Nanobody substitutions against a Nitrospiraceae DUF2703 protein

The target was a DUF2703 domain-containing protein from Nitrospiraceae, possibly a single domain of it. Its site consisted mostly of loops, flanked by helices and a strand. All structures and effects on binding came from computational prediction, and none was measured.

Target sequence: MIIEVFYFDGCPSYPKAVEQVQKVLKEERLDLSIDSVPVETHEEALAHRFLRSPTIRVNGLDIEVQARAREDFGLKCRLYQTGGILVGLPDANLIKESLRESLKE

Starting nanobody: QVQLAETGGGLVQPGGARTLSCAASESGSFINYMGWYRQAPGKPRELVAEIAFVGYAEYGDSLKGRFTISRDNAANTVNLQMNNLAPEDTALYYCNAEVLGGFRYRNYWGQGTQVTVSS

Predicted structure:
Amino acid sequence: MIIEVFYFDGCPSYPKAVEQVQKVLKEERLDLSIDSVPVETHEEALAHRFLRSPTIRVNGLDIEVQARAREDFGLKCRLYQTGGILVGLPDANLIKESLRESLKE
Amino acid sequence: QVQLAETGGGLVQPGGARTLSCAASESGSFINYMGWYRQAPGKPRELVAEIAFVGYAEYGDSLKGRFTISRDNAANTVNLQMNNLAPEDTALYYCNAEVLGGFRYRNYWGQGTQVTVSS
């Protein structure tokens, strides 16, 4: 199982995203490493299909199911909708559900 | 509470140039992107240019390479260099920024600065 966190350098949400994934891994008692993938250019953003920073993938799939068809790639912060507000981090439950789904395969 | 202060508008002759500037009032805030929109009378507001924190810029389709956007992250300012201006560039130009406050992102707009291109 591969966990990737894509980011641009200087994104304020990136360190917090890594921390949130680590917290969920600990809660799920999973001894897995996180592959942090810097995205430095627009060409790289297109090549990685980078839906802005942070993008979190479990086995190559975005943790946000409805985002998997999106193509708004770019070197900007990604906004997640949580409880009617726009924030820079996904809900921990999205991470947890993606990990659990991948383990059942 | 972020305020965006626009400067640089005014009257210009066809073929002329202008630099628009916008400064955000909050120092230390992270600004996801800054940019410029414009609105001519009777037309919808349209993107002119946008620049991300990392310096990647996108431009509206109709500009044909005549405009250049740049950003100073330390000063939280954005500049728009407009060259070879034509009457179709006459519009109210608005500064726009998406700013992180706490954990929430919000969009802010300036009051607009008028650019008028006339012979």

Numbering is sequential along each chain, without an antibody scheme. The site included target loop residues F8–G10, P12, L75–C77, L79, G88 and L89, helical residues S13, K16 and H42, and the strand I85–V87. Substitutions were all in the binder, each variant being built from the working design, the best so far.

The first variant was F30Y, in CDR1, where the phenylalanine lay against target P12 and C77. With F30Y in place, the binder was predicted to fall far short of the working design. No reliable pose emerged, perhaps because this nonpolar patch had no room or partner for a hydroxyl.

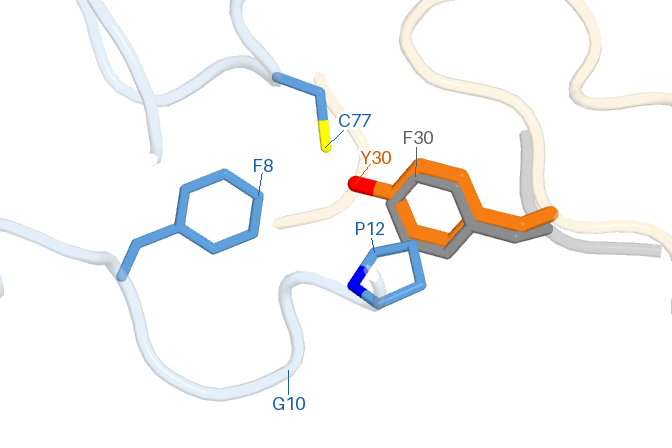
F30Y near target F8, G10, P12 and C77, with the old side chain gray, the new one orange and target residues blue. These views use one predicted model apiece and draw its polar contacts as dashes; only those that persist from model to model count as bonds in the text.

F53L/F103L/R104I replaced a CDR2 contact with target G10, a CDR3 ring grazing K16 and L86–G88, and an arginine resting on I85. Against the working design, the variant was predicted to bind far more weakly. It had no dependable pose to explain the loss.

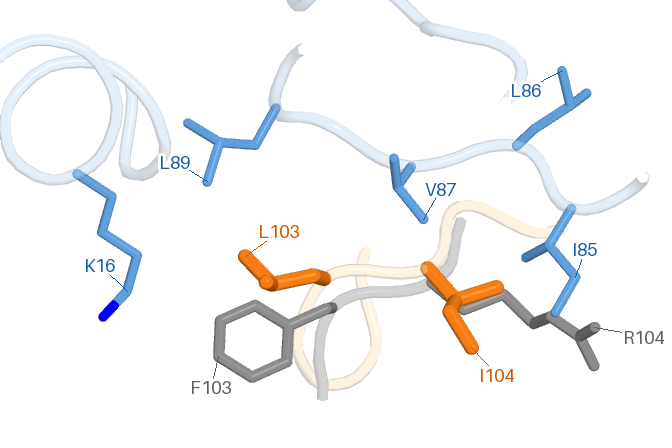
F103L and R104I near target K16, I85, L86, V87 and L89.

F30H/Y33P/Y56R changed the rings meeting target P12 and C77, K76, and H42, respectively, the last also through a hydrogen bond. The modelled hold was much weaker, and the binder could not be placed confidently. A more polar ring, a constrained backbone or the new charge could each have contributed.

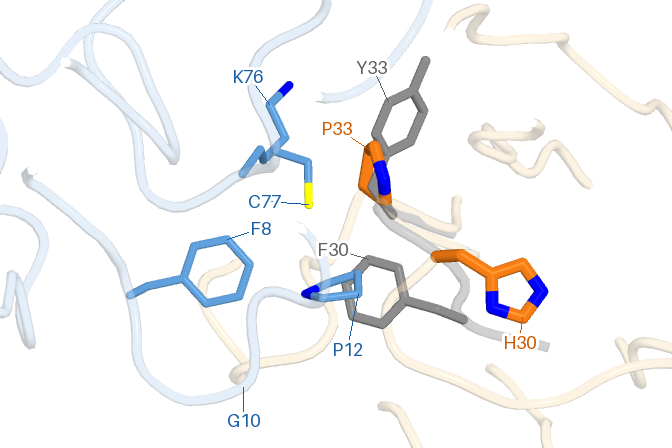
F30H and Y33P laid onto the earlier pose, near target F8, P12, K76 and C77.

Y33F/Y56A/F103M again altered the tyrosines at target K76 and H42, plus the lightly engaged CDR3 ring. The binder underperformed the working design in the prediction. F33 still met K76 and M103 brushed L86–G88, but A56 lost H42, a plausible though unisolated cause.

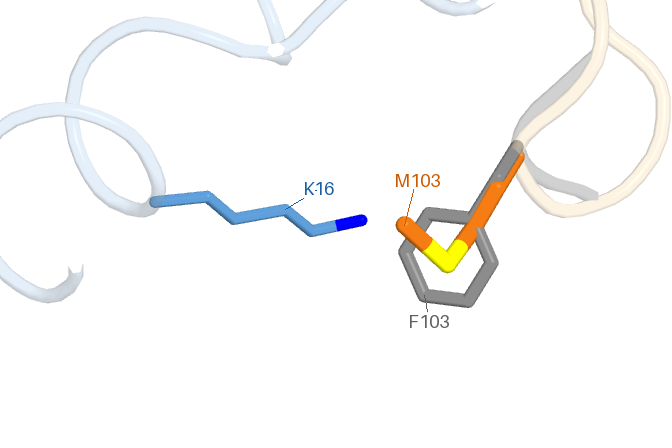
F103M near target K16.

Y105F removed the hydroxyl from a CDR3 residue that touched target C77 and L79 and hydrogen-bonded, backbone to backbone, with L86. Predicted binding was weaker. F105 kept all of this and added V87 and G88, so the contacts did not explain the decline.

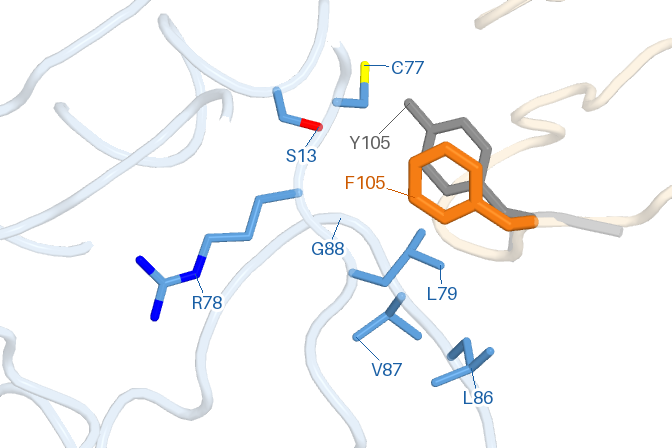
Y105F near target C77, L79 and L86–G88.

A52G/F53T/Y105S shrank a residue skimming target L75 and K76, the ring on G10 and the ring on C77 and L79. The computed hold was far weaker, with no trustworthy pose. Removing so much packing surface at once may have been responsible.

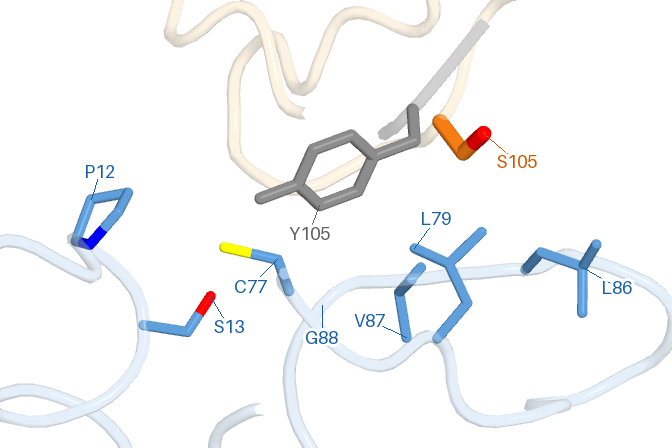
Y105S near target C77, L79 and L86–G88.

N32P/F53W enlarged the ring on target G10 and replaced a CDR1 asparagine that touched K76 and C77 and hydrogen-bonded to the C77 backbone. The binder was predicted to do much worse than the working design. Its placement was uncertain; proline may have distorted the loop, or tryptophan crowded the site.

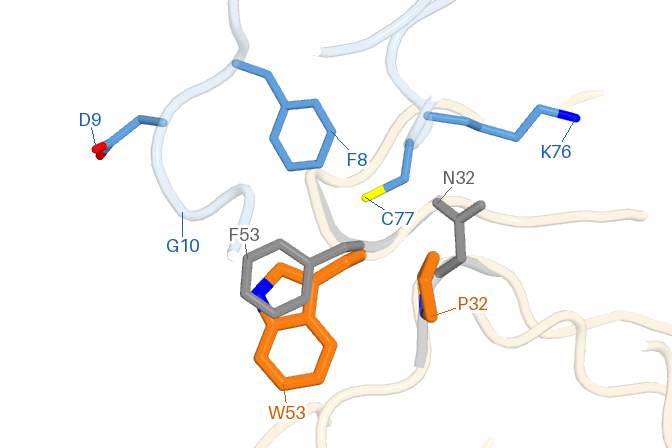
N32P and F53W laid onto the earlier pose, near target F8–G10, K76 and C77.

Y56A/L100I/Y105W changed the partners of target H42, of P12, and of C77 and L79. The variant was expected to bind far more weakly. Without a credible pose, the effects of truncation, altered branching and added bulk could not be separated.

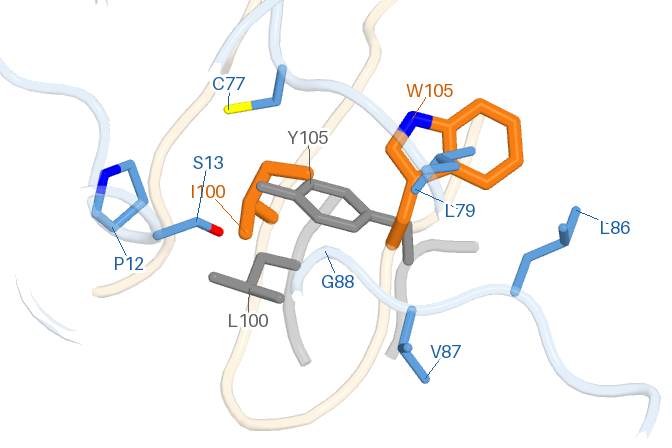
Y105W and L100I near target P12, C77, L79 and L86.

N32D/F53Y/R104V altered the contacts with target K76 and C77, G10, and I85. The predicted hold was stronger, and this became the working design. D32 kept the backbone hydrogen bond, Y53 added F8, and V104 only grazed L86. The salt bridge to target K76 passed from binder E50 to E98, binder L100 moved from P12 to C77 and G88, and Y56 lost its hydrogen bond. Extra negative charge near K76 may have helped, but no substitution was isolated.

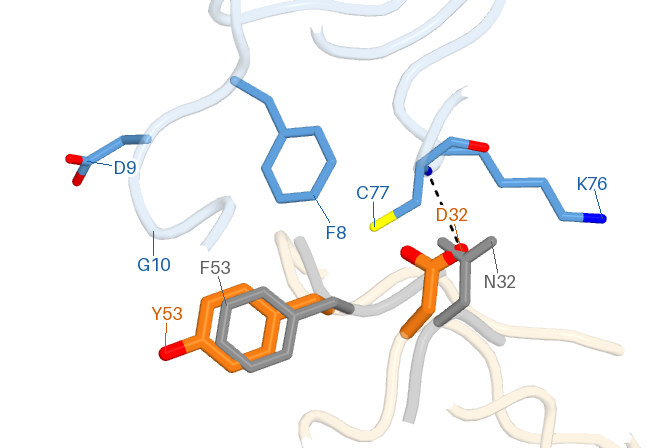
N32D and F53Y near target F8–G10, K76 and C77.

D32W replaced the new aspartate at target K76 and C77. The binder was predicted to trail the working design badly. W32 kept the hydrogen bond but lay along C77–L79 in a different pose, suggesting that the original arrangement could not accommodate its bulk.

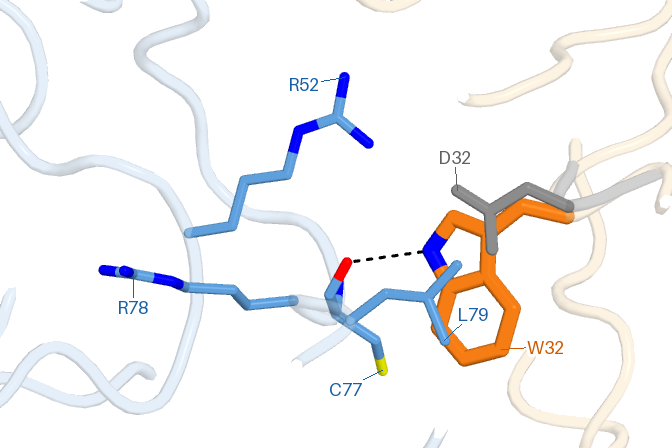
D32W near target R52 and C77–L79, with the old binder laid onto the new pose.

F30R/Y56L/Y105D replaced the rings then touching target F8, P12 and C77, H42, and L79 and L86. Modelled binding was far weaker, and no convincing pose was found. Placing charges against largely nonpolar surfaces was a likely cost.

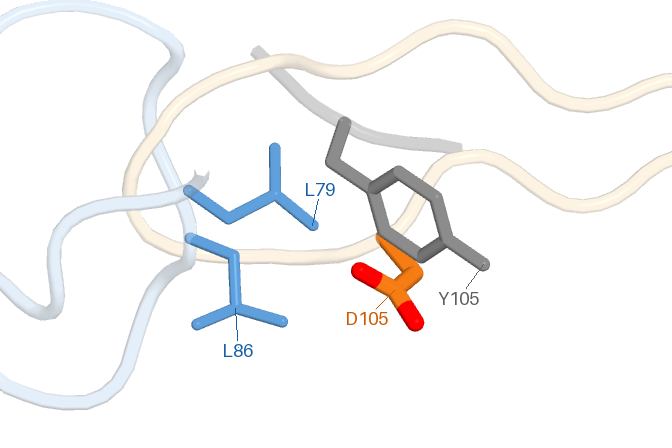
Y105D laid onto the earlier pose, near target L79 and L86.

Y105A cut the ring on target L79 and L86 back to a methyl group. The computed hold was stronger, and the substitution was carried forward. A105 kept the L79 contact and the backbone bond to L86. Binder E50 took back the K76 salt bridge from E98, while Y53 lost F8 and G10. The ring was apparently dispensable here, and a small side chain may have let the backbones pair more comfortably.

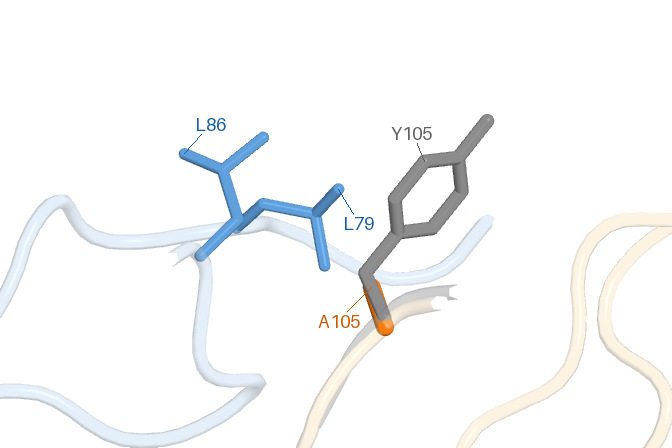
Y105A near target L79 and L86.

F30Y/V54Q/E98D changed the ring on target F8, P12 and C77, a CDR2 valine on F8 and L75, and a CDR3 glutamate barely reaching L79. The binder fell far below the working design in the prediction. None of the new residues held a steady contact. Added polarity at positions 30 and 54 probably suited their hydrophobic partners poorly.

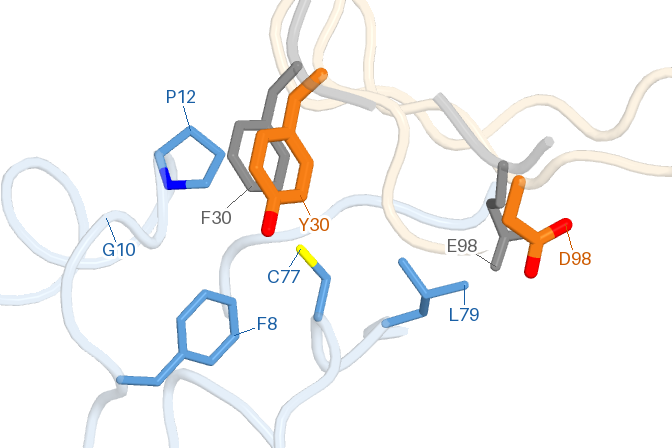
F30Y and E98D near target F8, P12, C77 and L79.

E98F put a ring in place of the glutamate at the edge of target L79. The variant was predicted to bind much more weakly. F98 settled against L79, but the pose shifted. Its bulk, or the loss of an acid able to pair with K76, may have outweighed that contact.

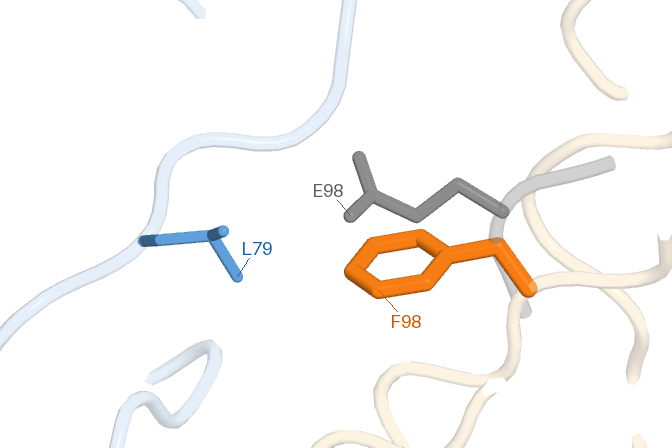
E98F near target L79.

A52V/G101E enlarged the alanine skimming target L75 and K76 and replaced a CDR3 glycine with no steady contact. The modelled hold was stronger, making this the working design. V52 rested on K76, binder Y53 regained F8, and E101 made no lasting contact. Valine may have filled space along the lysine's carbon chain, though an indirect contribution from E101 remained possible.

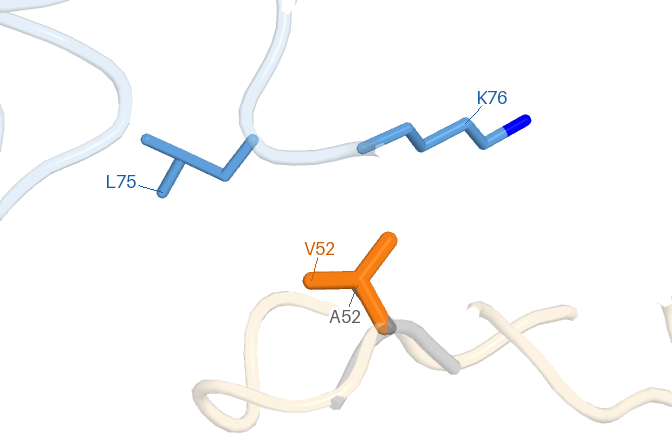
A52V near target L75 and K76.

Y33L/E98Y/F103K changed the ring on target K76, the glutamate near L79, and F103, which by then covered P12, S13, K16 and L89 and made a backbone bond with G88. The binder was predicted to perform far worse than the working design. L33 lost K76, Y98 only brushed L79, and K103 kept the G88 bond but packed only against V87. Binder L100 also lost C77, and A105 its bond to L86, suggesting a broader loosening of CDR3.

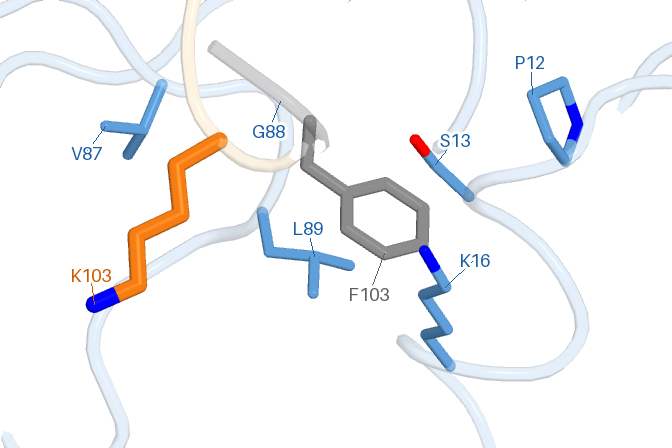
F103K near target P12, S13, K16 and V87–L89.

F30M exchanged the ring on target F8, P12 and C77 for a flexible hydrophobic chain. Predicted binding was far weaker. M30 touched the same residues, so contact partners alone offered no explanation; the patch may need phenylalanine's flat, rigid shape.

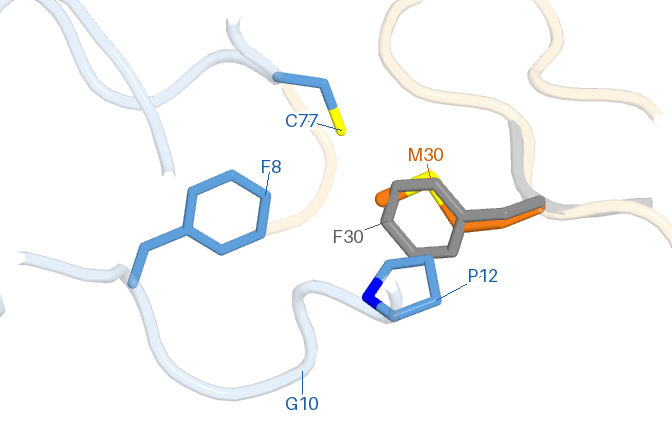
F30M near target F8, G10, P12 and C77.

Y33M/F103N replaced the ring on target K76 and the one spanning P12, S13, K16 and L89. The computed hold was about unchanged, and the working design was retained. M33 barely reached K76, whose salt bridge passed from binder E50 to E98. N103 touched V87 and L89, kept the backbone pairing with G88 and added a hydrogen bond to that backbone, perhaps offsetting the lost packing.

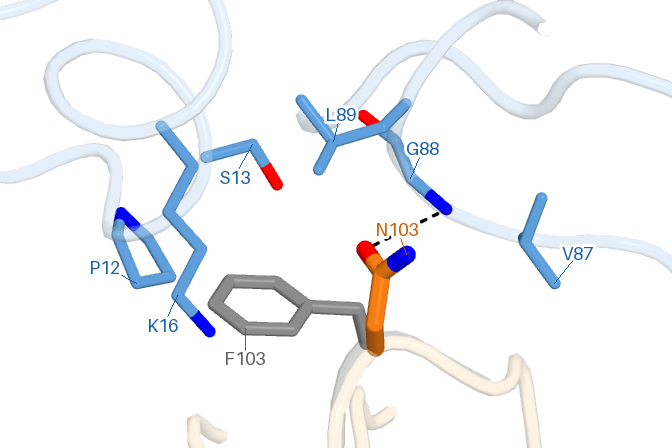
F103N near target P12, S13, K16 and V87–L89.

The best design overall carried N32D/A52V/F53Y/G101E/R104V/Y105A. It was predicted to bind far better than the starting nanobody, with a confidently modelled interface.

Final nanobody: QVQLAETGGGLVQPGGARTLSCAASESGSFIDYMGWYRQAPGKPRELVAEIVYVGYAEYGDSLKGRFTISRDNAANTVNLQMNNLAPEDTALYYCNAEVLEGFVARNYWGQGTQVTVSS

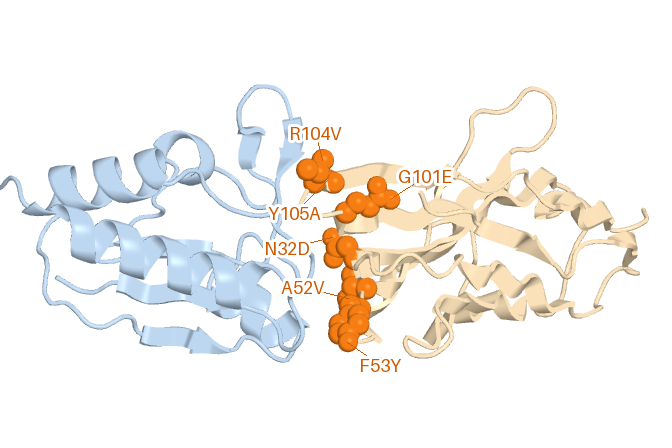
The final complex, with the target pale blue, the binder pale orange and side chains differing from the start as orange spheres.

The predictions favored phenylalanine at binder position 30, against target F8, P12 and C77; even tyrosine and methionine were poor replacements. Around target K76 they favored a compact residue at 32 bonding to the C77 backbone, packing from Y33 and V52, and glutamates at 50 and 98, either able to form the salt bridge. Binder Y53, V54, Y56 and L100 covered target F8, L75, H42 and C77, though their individual value was not isolated. In CDR3, the predictions favored backbone bonds from 103 to target G88 and from 105 to L86, with alanine at 105 and either phenylalanine or, alongside Y33M, asparagine at 103. They disfavored large rings at 32 and 98, and combinations that put prolines in CDR1 or charges against the nonpolar patches.